Researcher: The target is a DUF3224 domain-containing protein from Acidobacteriota, and the sequence shown may be one domain of it. The binder is a 63-residue minibinder.
Target sequence: MKIKSPFKITSWEPHTEENDELADIARARIRKEFTGAMTGTSVANAILYQTPAKSGGYAALERITAKIGEREGTFVVQHSGIRGADGSGPAYGDVVPGSGTDGFEGVTGSMNIGQEDDGEFFLFDLEFK
Starting binder: MSEETKRRGESLIRAIKENGFDEMAKALEKIMNDDNASEEMYRRAIKILAIFFDFFKGRRKRQ

Predicted starting complex, target first:
């Protein structure tokens, strides 16, 4: 099942703990609001590294509180991406198996992040029990 | 908060707003108005959000 969900980031919480060995690896908690085929909210912990030339990479674990049709529940995705200095590069992720609750129990699948003129969206490919 | 750190934070807030990242700008404003933070906390917050800003800005802009 292909599911397109535009999102907005609704909060940013940088993790400012001392980290001398990894001071150039940024960490933040990010919250989102989703619209479209899936509605809901999420909380993610993200880590991100960017070179002086503006290439970079990130990884995140994100818990989504979601509604798709009559299905309501939560699930977790792990996603990441590498980006070249020109801003190009894909972001991909997967549902963490066994993470689904309630209407999402047993959910599996993948996701990527796309962009249109007016914003970014998660594009899910989900399989339900 | 030192004058240099204040100047850097305000400059970053301005750039973030100019690129339409209003919620990130609000987050940094809140941090910079937190009287309970240390100088190092301000510096780290600015550095962290600058990195996230540069990354997300790159995804939005195409010519």
What does the site look like?

Modeller: It is mostly strand surface. The target's I9, W12, P14, A26, A28, I30, A46 and L48 form a nonpolar patch, with Y58 beyond it. Charged residues lie around it: K54, R83 and E120 on strands, E17, E18 and D86 in loops. The binder covers this with helices 2 and 3. On helix 3, F52 lies over W12, A26 and L48, F55 reaches L48, Y58 and R83, and F56 meets I9 and W12. Everything here, from the structures to how well each candidate binds, is calculated, and no experiment stands behind it.

Researcher: The first candidate carries three swaps: E23L, F52D and R59Y. In the starting design, E23 on helix 2 touches T10, F52 sits over the nonpolar patch, and R59 forms a salt bridge with E120. What happens?

Modeller: A large predicted loss, so the starting design stays the running best. The model doesn't settle on a reliable pose, so the new contacts can't be read. One likely contributor is F52D, which would put a charge against W12, A26 and L48, but the three swaps can't be separated.

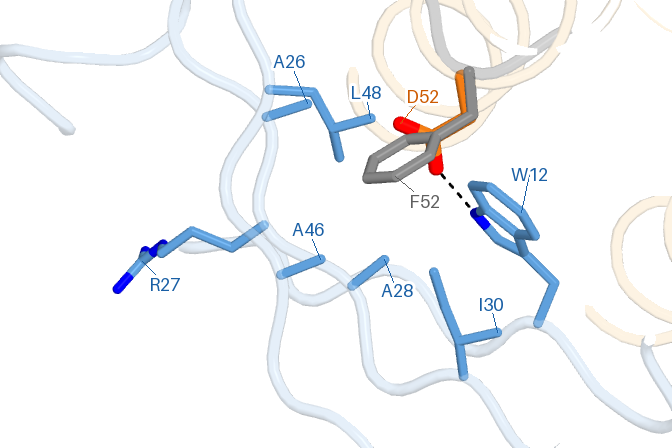
F52D with the target's W12, A26, R27, A28, I30, A46 and L48; the old side chain is gray, the new one orange and the target blue. Only one of the repeated predictions is pictured each time, with dashes for its possible hydrogen bonds; only those that persist from model to model count as bonds in the text.

Researcher: Next is I48Q alone. I48 is on helix 3, against P14, T16 and A26.

Modeller: The calculation strongly disfavors it, and I48 stays. Q48 keeps A26 and its side chain hydrogen-bonds to the backbone of A23, but P14 and T16 are lost. Nearby, the binder's R44 loses its hydrogen bond to the T16 backbone, and F52 loses A46. My inference is that a polar side chain is a poor substitute for a nonpolar one here.

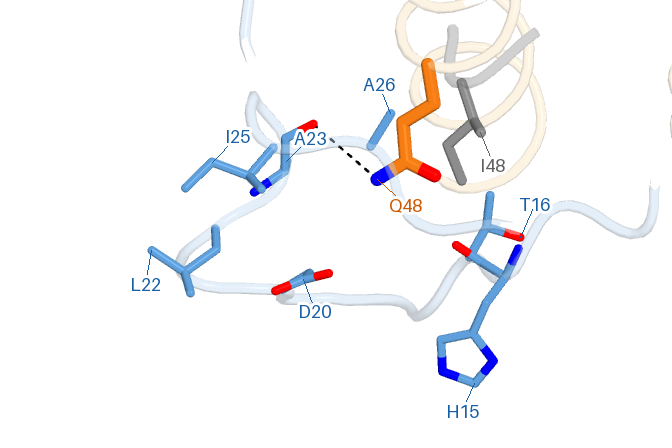
I48Q beside the target's H15, T16, D20, L22, A23, I25 and A26.

Researcher: Now F55W. F55 touches L48, Y58 and R83, and its backbone hydrogen-bonds to R83.

Modeller: This candidate is predicted to bind more tightly, and W55 joins the running best. W55 keeps all of those contacts, including the backbone hydrogen bond, and adds G56 and G57. The side chain of R44 gives up its bond to the T16 backbone. The larger aromatic ring probably covers more of this strand surface.

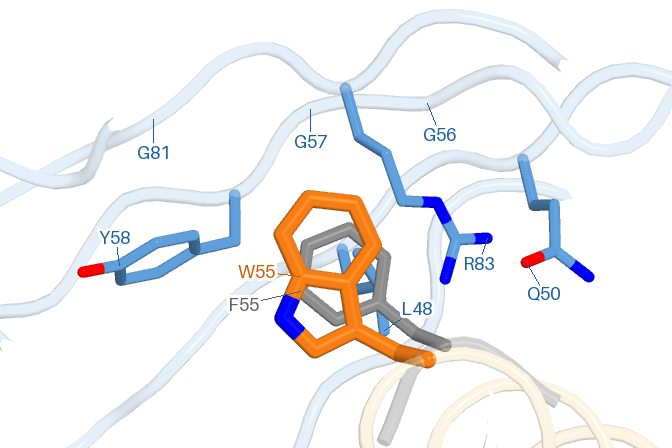
F55W with the target's L48, Q50, G56, G57, Y58, G81 and R83.

Researcher: With W55 in place, the next candidate combines E40A, D54S and G58Q, all on helix 3. E40 has no steady contact, D54 pairs with K54 of the target, and G58 sits at the edge near R83.

Modeller: A predicted gain, so all three swaps are carried forward. A40 still touches nothing steadily. S54 trades the salt bridge for hydrogen bonds to Q50 and K54. Q58 bonds through its side chain to R83 and to the backbones of K54 and A85, and also touches G87. The binder's R62 now bonds to the D86 backbone, while L49 loses W12 and F52 loses I30. Glutamine offers a polar reach that glycine lacks, which may help, but no candidate isolates it.

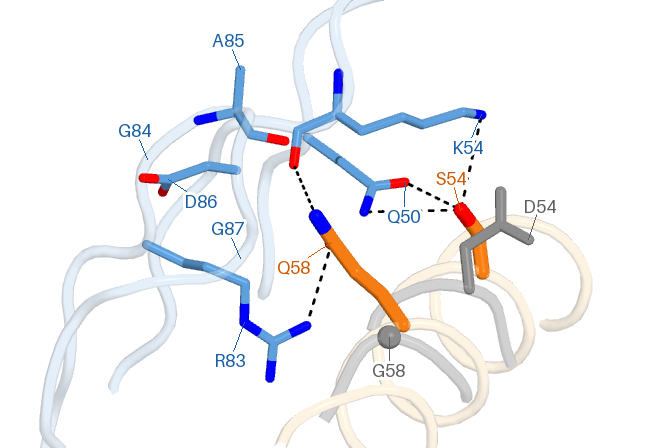
G58Q and D54S with the target's Q50, K54, R83, G84, A85, D86 and G87.

Researcher: Then E23Y, R59Y and R60L together. E23 touches T10; R59 pairs with E120 but lies close to the like-charged R83; R60 only grazes Q115.

Modeller: Binding is predicted to be much weaker, and the running best is unchanged. Y23 moves onto I9 and W12. Y59 touches R83, Q115 and E120, with its backbone bonded to Q115, and L60 still only grazes Q115. Meanwhile I31 and L49 lose P14, and F56 loses W12. Perhaps the bulky Y23 crowds the area around W12, though the swaps came together.

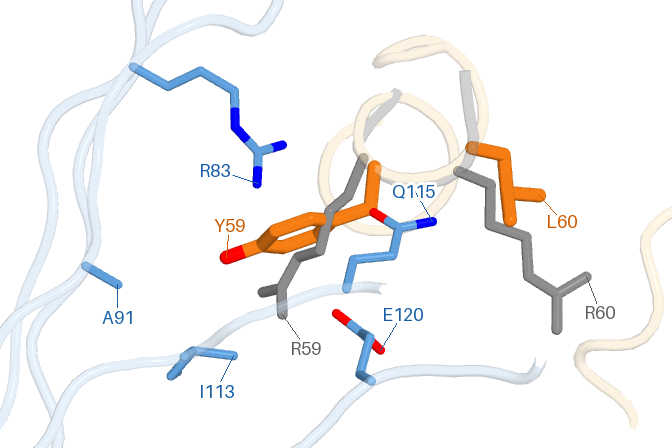
R59Y and R60L beside the target's R83, A91, I113, Q115 and E120.

Researcher: How about I31L, K47M and L49P? I31 on helix 2 and L49 on helix 3 both rest on P14, and the K47 side chain hydrogen-bonds to the A23 backbone.

Modeller: Another large predicted loss, and none of the three is kept. Again there is no dependable pose to read contacts from. Proline tends to disrupt helices, so L49P is a plausible culprit, but this candidate can't prove it.

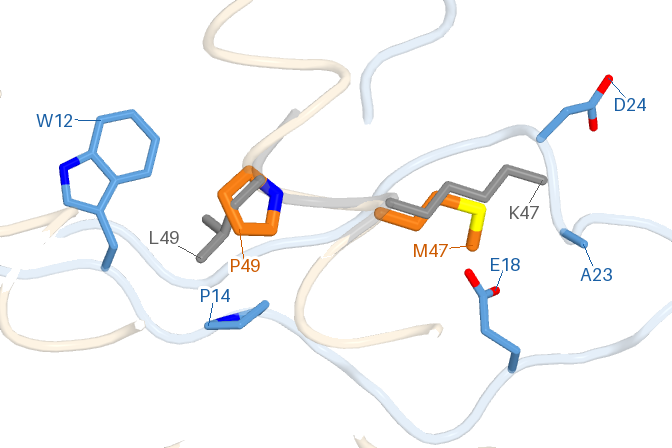
K47M and L49P, laid onto the earlier design's pose, near the target's W12, P14, E18, A23 and D24.

Researcher: A single small swap next: A27S. A27 is on helix 2, against W12.

Modeller: It is predicted to bind more weakly, so A27 stays. The contacts don't explain why. S27 still touches W12 and even adds a side-chain hydrogen bond to its backbone, while M41 gains T16 and F52 gains I30.

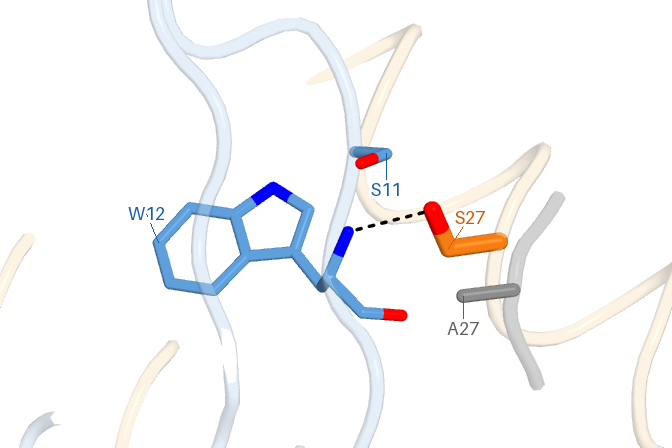
A27S with the target's S11 and W12.

Researcher: And R60S, out where R60 grazes Q115?

Modeller: The calculation sees essentially no difference, and R60 is retained. S60 grazes Q115 just as slightly, and F52 picks up I30. With so little contact either way, the side chain at 60 probably matters little.

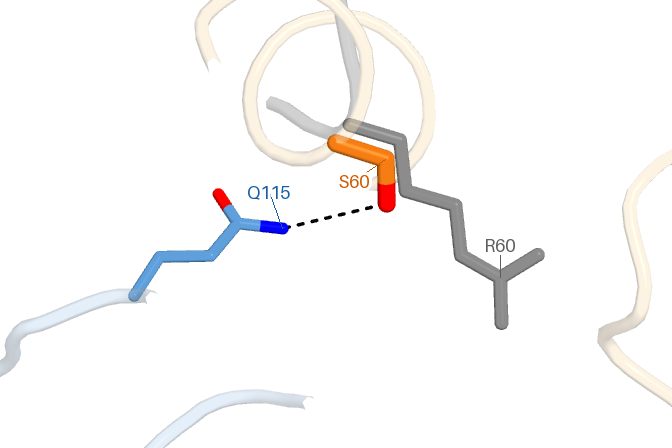
R60S near the target's Q115.

Researcher: The next candidate has I48L, L49V and R59N. I48 touches P14 and A26 in the running best, L49 touches P14, and R59 pairs with E120.

Modeller: Strongly disfavored, so the running best stands. L48 actually gains W12 and T16, V49 exchanges P14 for W12, and N59 hydrogen-bonds to R83 and E120. But F52 loses A46, F56 loses W12, and R44 loses T16. New contacts at the swapped positions may come at the expense of the aromatic ones, and no single swap can be blamed.

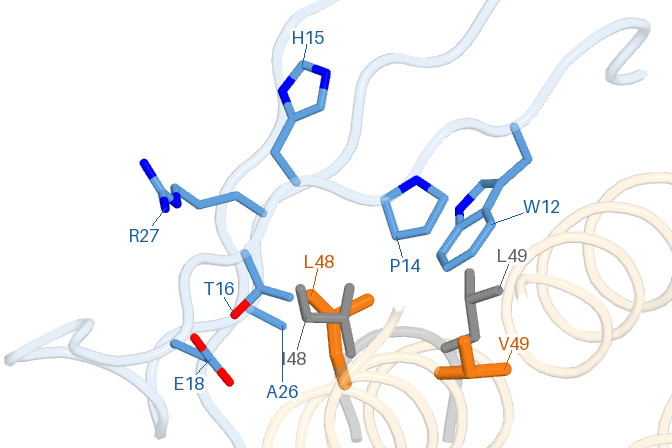
I48L and L49V with the target's W12, P14, H15, T16, E18, A26 and R27.

Researcher: What about R44N, F52L and F56M? R44 touches T16 and E18, F52 covers the patch from W12 to L48, and F56 rests on I9 and W12.

Modeller: A large predicted loss; all three original residues remain. N44 keeps T16 but not E18. L52 only grazes I9 and L48, and M56 leaves I9 and W12 for E120. R62 also loses D86 and G87. The likely reason is that these side chains don't replace the broad aromatic surfaces, though R44N may contribute.

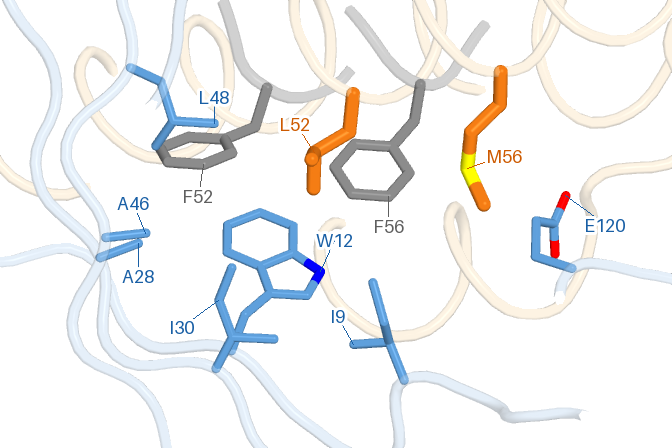
F52L and F56M with the target's I9, W12, A28, I30, A46, L48 and E120.

Researcher: Now E23A by itself, at the residue touching T10.

Modeller: No real change is predicted, and E23 is kept. A23 still touches T10, although R62 loses its contacts with D86 and G87. The charge at 23 seems to do little, as E23 has no charged partner there.

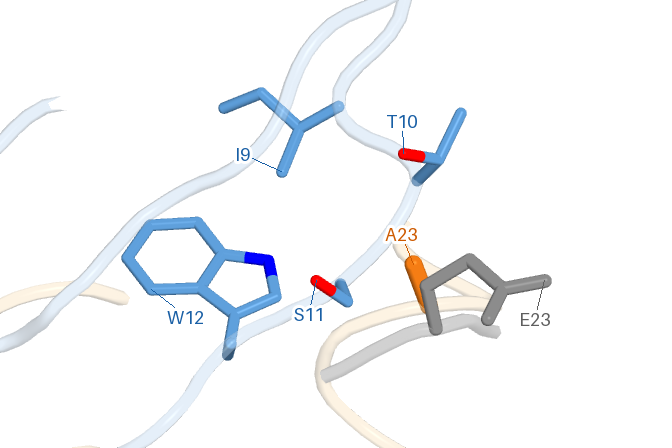
E23A near the target's I9, T10, S11 and W12.

Researcher: Next, I31M, L49Q and F56Y. I31 and L49 rest on P14, F56 on I9 and W12.

Modeller: The prediction is far weaker binding, and the running best holds. M31 loses P14 and only grazes T16. Q49 keeps P14, while Y56 keeps W12 but loses I9. R62 drops its bond to the D86 backbone. Added polarity at 49 and 56 may suit this nonpolar area badly, but the share of each swap is unknown.

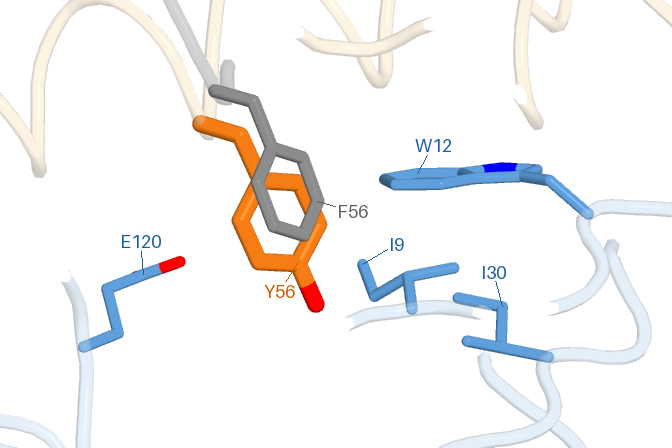
F56Y with the target's I9, W12, I30 and E120.

Researcher: Then E23D, R44F and S54E, where R44 touches T16 and E18, and S54 hydrogen-bonds to Q50 and K54.

Modeller: The calculation disfavors this heavily, and nothing is carried forward. The pose is too uncertain for its contacts to be read. R44F would remove a positive charge beside the acidic E18, which may hurt, but the swaps are not separated.

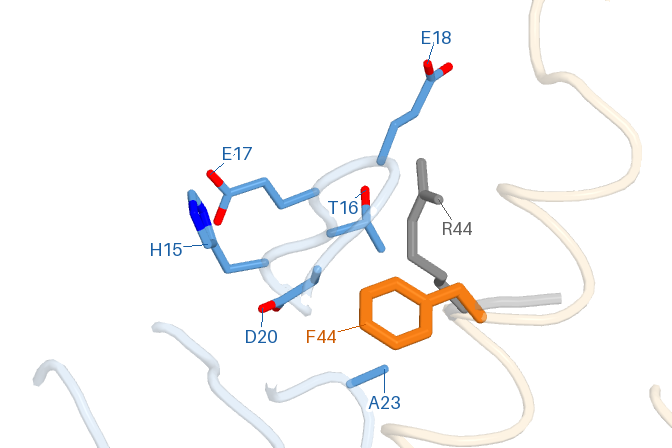
R44F beside the target's H15, T16, E17, E18, D20 and A23.

Researcher: K47Q on its own? That is the side chain bonded to the A23 backbone.

Modeller: It comes out level with the running best, which keeps K47. Q47 makes the same hydrogen bond. Around it, R44 trades E18 for a bond to the I25 backbone, F52 gains I30, the R59 backbone bonds to Q115, and R62 loses D86. Either polar side chain apparently serves here.

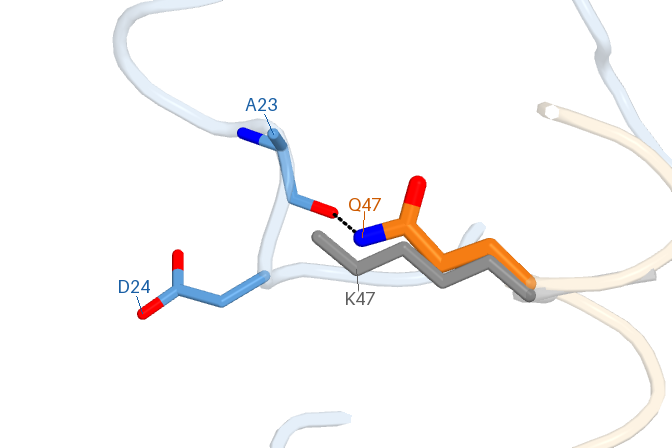
K47Q with the target's A23 and D24.

Researcher: And R59N alone, giving up the salt bridge with E120?

Modeller: Roughly neutral by the calculation, so R59 stays. The N59 side chain hydrogen-bonds to both R83 and E120, and its backbone bonds to Q115. Q58 loses the K54 backbone, and R62 loses D86 and G87. The new hydrogen bonds, with no like charge facing R83, may offset the lost salt bridge.

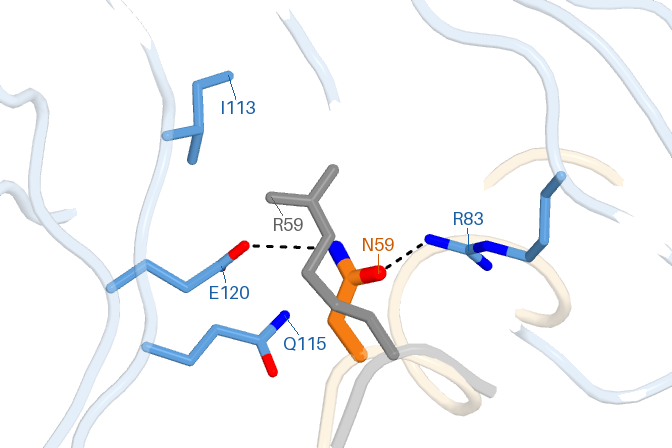
R59N with the target's R83, I113, Q115 and E120.

Researcher: One more combination: E23A, A27M and R60K. A27 touches W12, and the other two sit at T10 and near Q115.

Modeller: A predicted loss, and the running best is unchanged. A23 keeps T10, K60 still grazes Q115, and M27 extends from W12 to E13 and P14. Since E23A alone is neutral, A27M is the likelier problem, perhaps because methionine is too bulky there, but it was not tried alone.

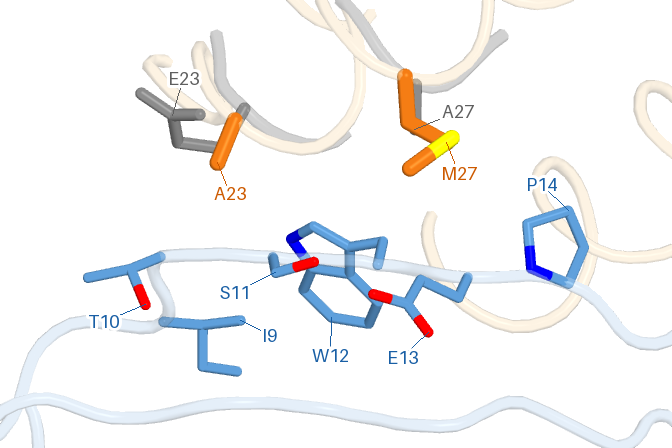
E23A and A27M near the target's I9, T10, S11, W12, E13 and P14.

Researcher: So which design is the overall best?

Modeller: The one carrying F55W, E40A, D54S and G58Q. It is predicted to bind far better than the start, with a confident modelled interface.
Overall best binder: MSEETKRRGESLIRAIKENGFDEMAKALEKIMNDDNASEAMYRRAIKILAIFFSWFKQRRKRQ

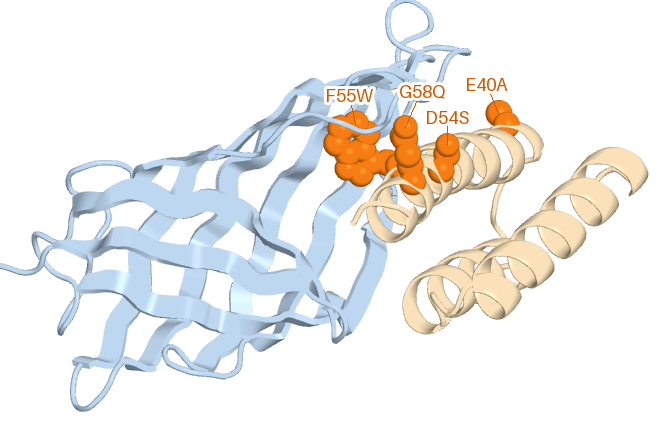
The whole complex, target pale blue and binder pale orange, with spheres on the side chains that differ from the start.

Researcher: What does this target want from a binder?

Modeller: The predictions favor a nonpolar, aromatic core on helix 3. Position 55 is the clearest: tryptophan beats phenylalanine over L48, G56, G57, Y58 and R83. F52 and F56 look best left aromatic and nonpolar over W12 and its neighbors, though every swap there came in a combination. I48 should stay nonpolar, since glutamine alone costs a lot, and even leucine appears only in a losing combination. I31 and L49, against P14, are also best left alone, with less certainty.

At 27, beside W12, keep alanine: serine is worse alone, and methionine is suspect. Toward K54, R83 and the loop at A85 to G87, polar side chains that hydrogen-bond are favored, as with S54 and Q58, though their separate shares are unknown. R44 near E18 is safest unchanged. Positions 23, 47, 59 and 60 tolerate at least one swap each: E23A, K47Q, R59N and R60S are all neutral alone. Above all, avoid putting charge or polarity into the nonpolar patch, and be wary of proline within the helices.